The target is a thioesterase II family protein from Paenibacillus: MINTKLFCIPYAGASATIFNKWKRMNKDIGIVPIELKGRGSRMREPLYKTLKEAVDDVYLRIIDQIDAHSEYSLFGHSMGGLIVFELVHRIINEKIKMPQKIFISGCTCPRERENKQVHLLPKELFFNKIFELGGTDALVFENDELTDLFGPILRADYKITEEYVANNHRKIKSDLFILYGDSDMGSKGEKLINWKNETSGHCDFQKFEGGHFFIIDQEAEVLNYINSILVASNSIK

The starting binder is a nanobody, numbered sequentially along its chain: QVQLQESGGGLVQAGGSLRLSCAASGSILENAIVGWYRQAPGKQREFVAISEGDYAKFAGSVKGRFTISRDNAKNTVYLQMNSLEPEDTAVYYCNVFDKNKLYWGQGTQVTVSA

All structures and binding outcomes here are computed predictions, not measurements.

The first variant carries Phe97→Val in the binder's CDR3, where the phenylalanine rests against target Val140, Leu146 and Phe150. It shows reduced predicted binding, and the starting sequence remains the working design. The variant cannot be placed reliably on the target. Valine is probably too short to cover this hydrophobic patch.

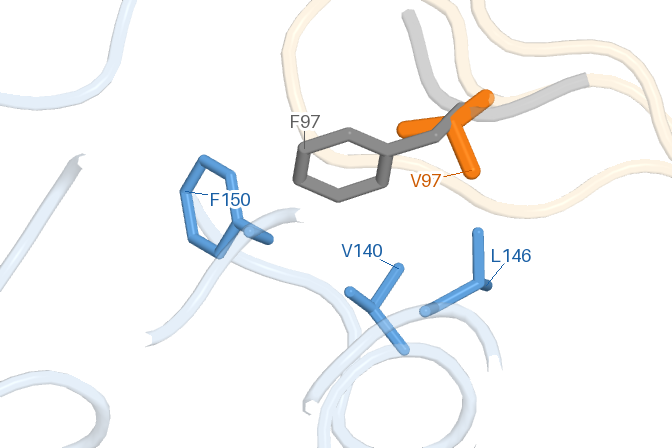
Phe97→Val, with the old side chain gray, the new one orange, and target Val140, Leu146 and Phe150 blue. The close-ups each come from a single predicted structure, whose polar contacts are dashed; a bond that most other predictions lack is treated as absent in the text.

Ile28→Tyr changes a CDR1 residue that touches target Asn20. The bottom line is improved predicted binding, and Tyr28 enters the working design. The tyrosine lies along Asn20, Lys21 and Arg24 of a target helix, where its broad ring plausibly suits the long stems of the basic side chains.

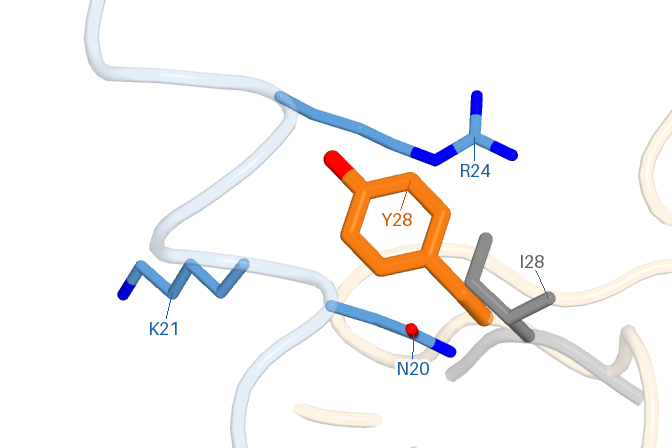
Ile28→Tyr beside target Asn20, Lys21 and Arg24.

Glu52→Arg reverses a charge in CDR2, where the glutamate touches target Arg39 and Gly40 and hydrogen-bonds to the Gly40 backbone. The mutation pushes predicted binding sharply downward and is dropped. No dependable pose emerges. Arginine cannot accept hydrogen bonds as glutamate does, and it is likely repelled by a target loop bearing Arg39 and Arg44.

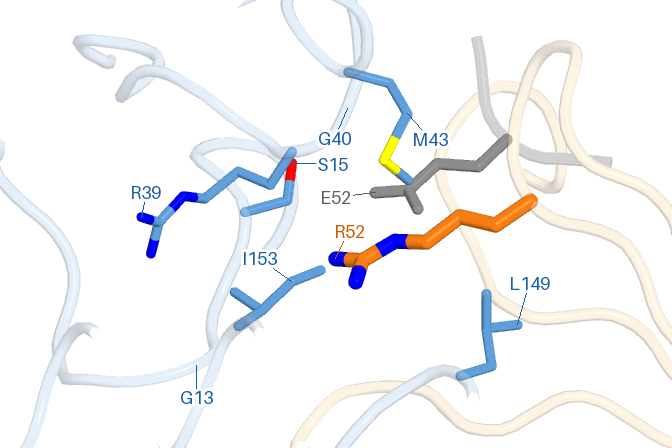
Glu52→Arg among target residues including Arg39, Gly40 and Met43.

Asp54→Ala, also in CDR2, replaces a residue that forms a salt bridge with target Arg44. By the model's reckoning, this variant is a far weaker binder than the working design, so Asp54 stays. Its placement is uncertain, but alanine cannot pair with arginine, which suggests that the bridge is an important anchor.

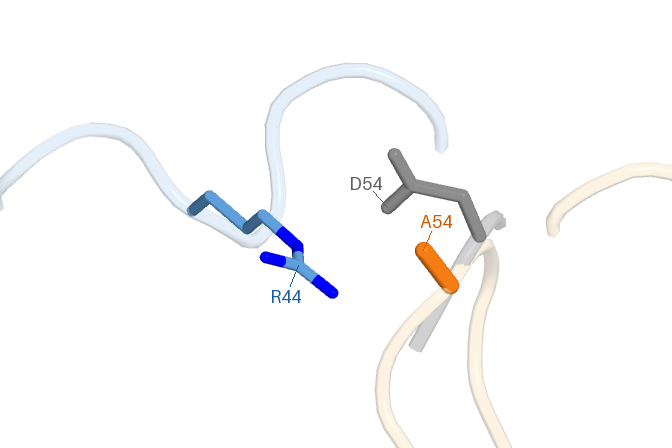
Asp54→Ala beside target Arg44.

Ile33→Asn puts a polar amide in CDR1 where isoleucine leans on target Leu146 and Leu149. The variant shows greatly improved predicted binding and becomes the working design. Asn33 only grazes the two leucines. Binder Asn31 also loses contact with target Gly40, and binder Tyr37 loses a hydrogen bond to target Glu145. The contacts do not explain the gain.

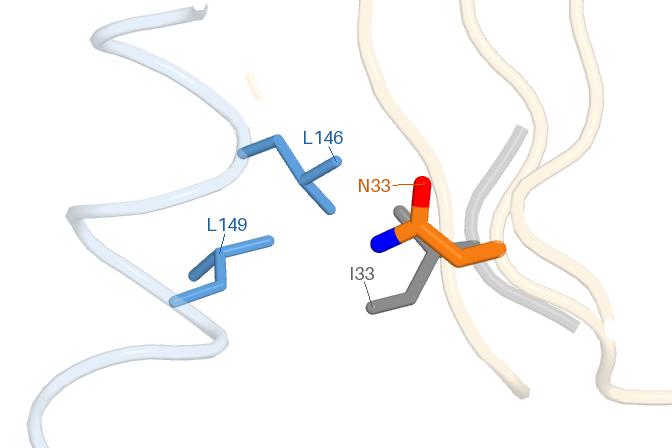
Ile33→Asn beside target Leu146 and Leu149.

Glu30→Ser, Tyr55→Gly and Lys99→Met alter all three CDRs. Glu30 pairs with target Arg24 and bonds through its backbone to Asn20, Tyr55 touches target Met43 and Leu149, and Lys99 lies against target Ile18 and Ile216 while pairing with Glu219. The net result is much poorer predicted binding, and none is kept. The model finds no trustworthy pose. Removing two salt bridges and an aromatic contact is a plausible cause, though their shares cannot be separated.

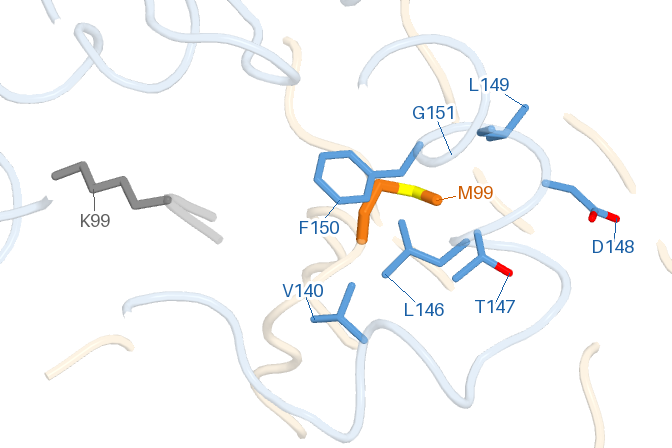
Lys99→Met, with the variant superimposed on the earlier design's pose, and target residues including Val140, Leu146 and Phe150.

The next variant combines Tyr28→Trp, Lys99→Arg and Lys101→Asp. Tyr28 lies along target Asn20, Lys21 and Arg24, Lys99 meets target Ile18, Ile216 and Glu219, and Lys101 in CDR3 touches target Asp137. Together the mutations drive predicted binding steeply downward and are discarded.

Trp28 keeps the tyrosine's contacts. Arg99 still touches target Ile18, but trades Ile216 and the Glu219 bridge for Gly13, Ala14, Thr136 and Phe150. Asp101 brings a negative charge close to target Asp137, and binder Asn100 loses its hold on target Tyr11. The damage therefore seems to lie in CDR3, although no single mutation can be blamed.

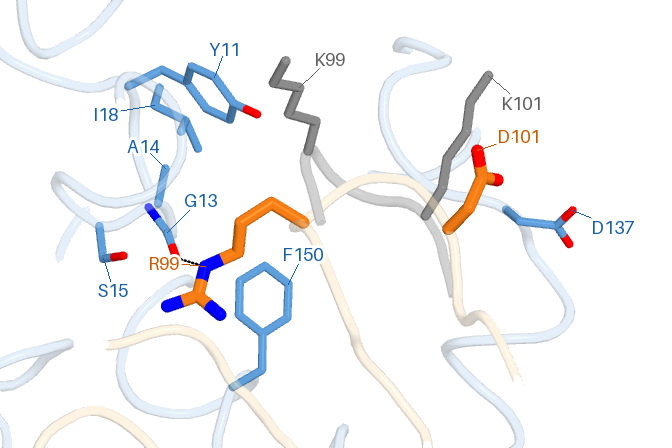
Lys99→Arg and Lys101→Asp among target residues including Tyr11, Ile18, Asp137 and Phe150.

Tyr28→Ile, Asn31→Gly and Ala32→Leu all fall in CDR1, where Tyr28 lines the target helix, Asn31 touches target Ser41 and Ala32 brushes target Thr17. The model rates this variant a much weaker binder than the working design, which stands. Ile28 retains target Asn20 and Arg24 but loses Lys21 and the backbone hydrogen bond to Asn20. Gly31 gives up target Ser41, Leu32 settles against target Thr17, and binder Ile50 leaves target Leu149. Undoing the earlier tyrosine gain probably contributes, and glycine may loosen the loop.

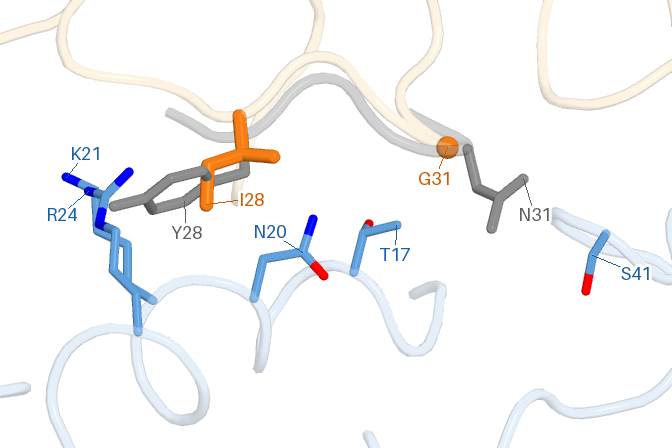
Tyr28→Ile and Asn31→Gly with target Thr17, Asn20, Lys21, Arg24 and Ser41.

Lys101→Arg preserves the positive charge of the CDR3 residue next to target Asp137. The variant shows essentially unchanged predicted binding, and the working design keeps lysine. Arginine forms a salt bridge with target Asp217, apparently exchanging one acidic neighbor for another of similar worth.

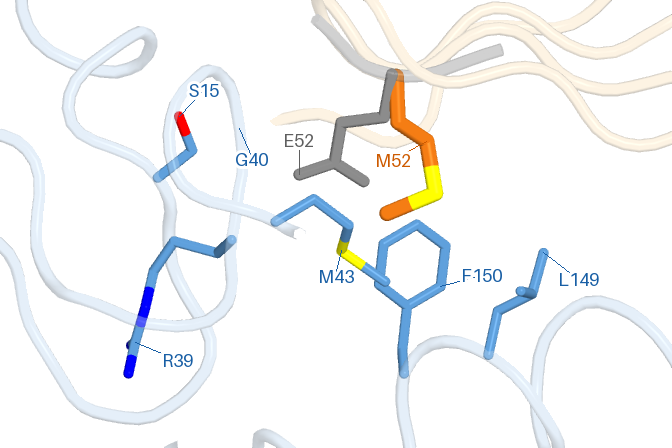
Glu52→Met with target Ser15, Arg39, Gly40, Met43, Leu149 and Phe150.

Glu52→Met, Asp98→Glu and Lys99→Gly make up another variant of the same working design, tested just before Lys101→Arg. Glu52 touches target Gly40 and Met43 and bonds to the Gly40 backbone, Asp98 in CDR3 has no consistent partner, and Lys99 engages target Ile18, Ile216 and Glu219. The bottom line is far poorer predicted binding, and all three are dropped. Met52 reaches target Met43, Leu149 and Phe150, while Glu98 and Gly99 only skim the surface. Binder Tyr55 and Phe97 lose target Leu149 and Leu146, respectively. Losing the lysine is a likely cost, though it is not isolated.

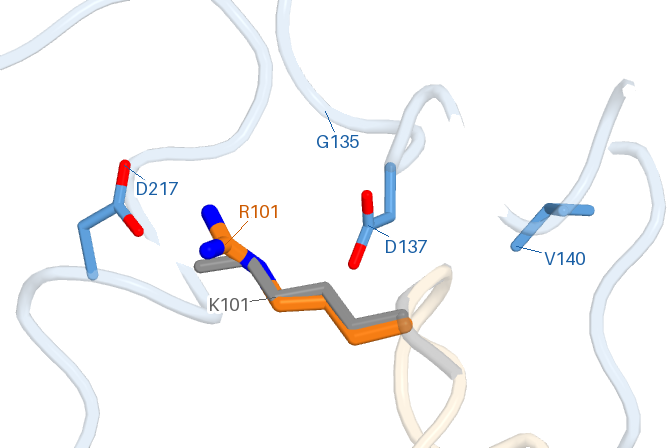
Lys101→Arg with target Gly135, Asp137, Val140 and Asp217.

Ser27→Glu, Glu52→Tyr and Lys101→Arg come together. Ser27 in CDR1 has no regular contact, Glu52 sits against target Gly40 and Met43, and Lys101 touches target Asp137. The combination pushes predicted binding upward, and all three join the working design.

Tyr52 spans target Ser15, Arg39, Gly40, Met43, Leu149 and Phe150. Arg101 pairs with target Asp217, while Glu27 lies near the like-charged target Glu219. Binder Lys57 gains a salt bridge to target Glu145, and binder Asp98 a hydrogen bond to target Thr17. The ring's broad contact may help, and Arg101 alone is neutral, but the gain belongs to the set.

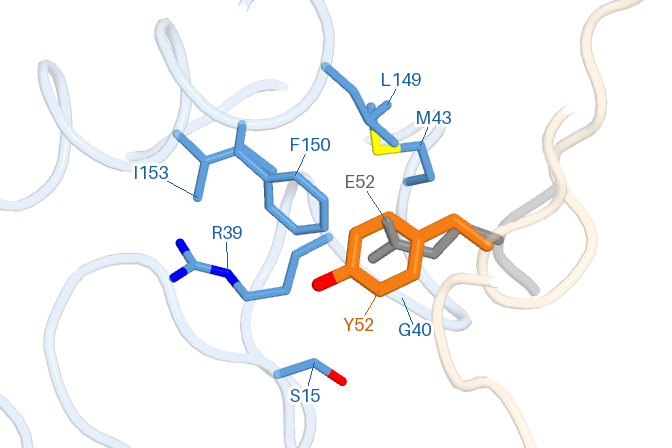
Glu52→Tyr among target residues including Arg39, Met43, Leu149 and Phe150.

Tyr28→Glu replaces a ring that now covers target Asn20, Lys21, Arg24 and Met25. By the model's reckoning, the variant is a weaker binder than the working design, and tyrosine stays. Glu28 holds target Asn20 and forms a salt bridge with Arg24, but loses Lys21 and Met25. The charge pair seems not to repay the lost coverage.

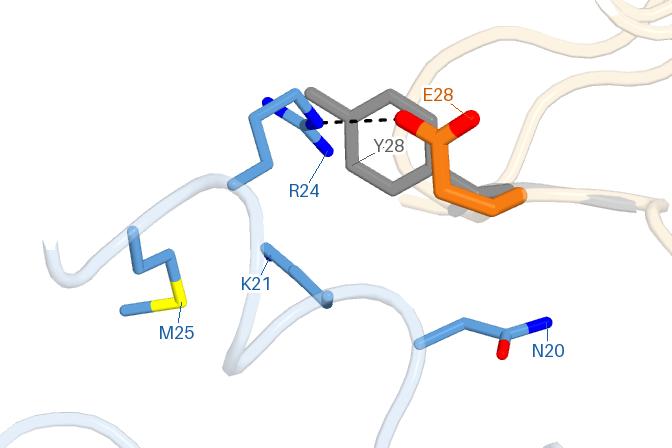
Tyr28→Glu beside target Asn20, Lys21, Arg24 and Met25.

Another variant joins Tyr28→Asp, Glu30→Lys and Asp98→Glu. Tyr28 covers the same helix, the Glu30 backbone bonds to target Asn20, and Asp98 bonds to target Thr17. It shows reduced predicted binding and is set aside. Lys30 and Glu98 preserve their predecessors' contacts, whereas Asp28 pairs with target Arg24 and loses Lys21 and Met25. This resemblance to Glu28 suggests, without proving, that the missing ring matters again.

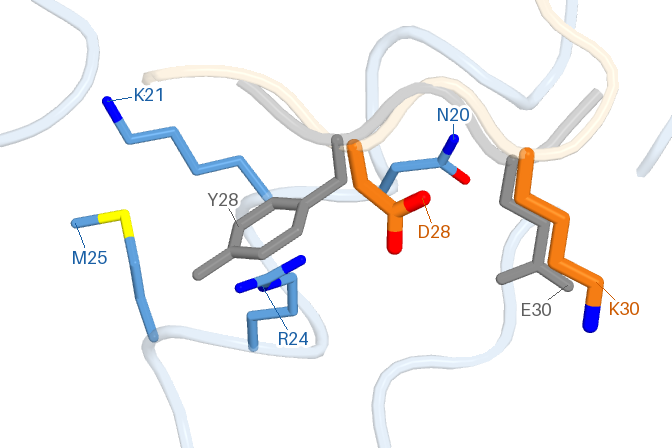
Tyr28→Asp and Glu30→Lys beside target Asn20, Lys21, Arg24 and Met25.

Gly26→Lys, Ile50→Arg and Asn100→Gln change one residue in each CDR. Gly26 grazes target Lys21, Ile50 touches target Leu149, and Asn100 hydrogen-bonds to target Tyr11 and the backbones of Gly135 and Asp137. The upshot is much poorer predicted binding, leaving the working design unchanged.

The Lys26 backbone bonds to target Arg24. Arg50 pairs with target Glu145, which loses its bridge to binder Lys57. Gln100 exchanges the bonds to target Tyr11 and Gly135 for bonds to Ala12 and Thr136. The longer side chains may displace better-fitting interactions, but their separate effects are unknown.

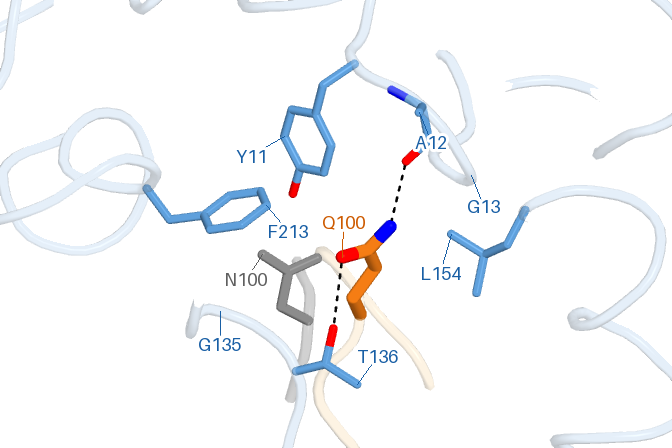
Asn100→Gln among target residues including Tyr11, Ala12, Gly135 and Thr136.

The best design carries Ser27→Glu, Ile28→Tyr, Ile33→Asn, Glu52→Tyr and Lys101→Arg, and is predicted to bind far better than the start, with a confidently modelled interface: QVQLQESGGGLVQAGGSLRLSCAASGEYLENANVGWYRQAPGKQREFVAISYGDYAKFAGSVKGRFTISRDNAKNTVYLQMNSLEPEDTAVYYCNVFDKNRLYWGQGTQVTVSA

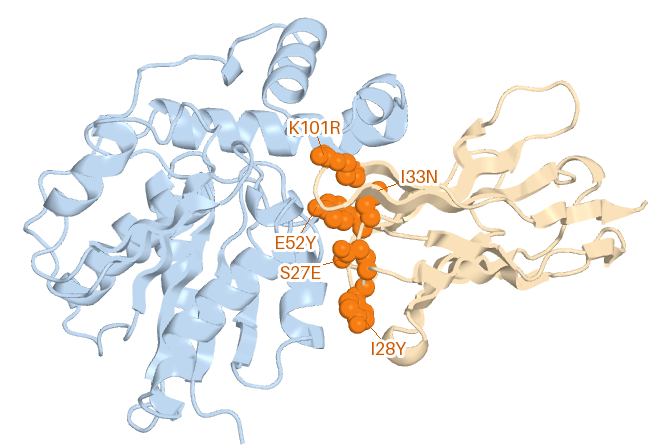
The final complex, with the target pale blue, the binder pale orange and the side chains that differ from the start as orange spheres.

Against this target, the predictions favor aromatic binder residues at 28, along the helix from Asn20 to Met25, and at 97, on the patch of Val140, Leu146 and Phe150. They favor aspartate at 54 for target Arg44 and, for unclear reasons, asparagine over isoleucine at 33. Combined mutations give less direct support to binder Tyr52 and Tyr55 over target Met43 and Leu149, Lys99 reaching target Glu219, and Asn100 bonding to target Tyr11. Position 101 accepts lysine or arginine. The predictions disfavor arginine at 52, an acid in place of the ring at 28, and trimming the side chains at 54 or 97.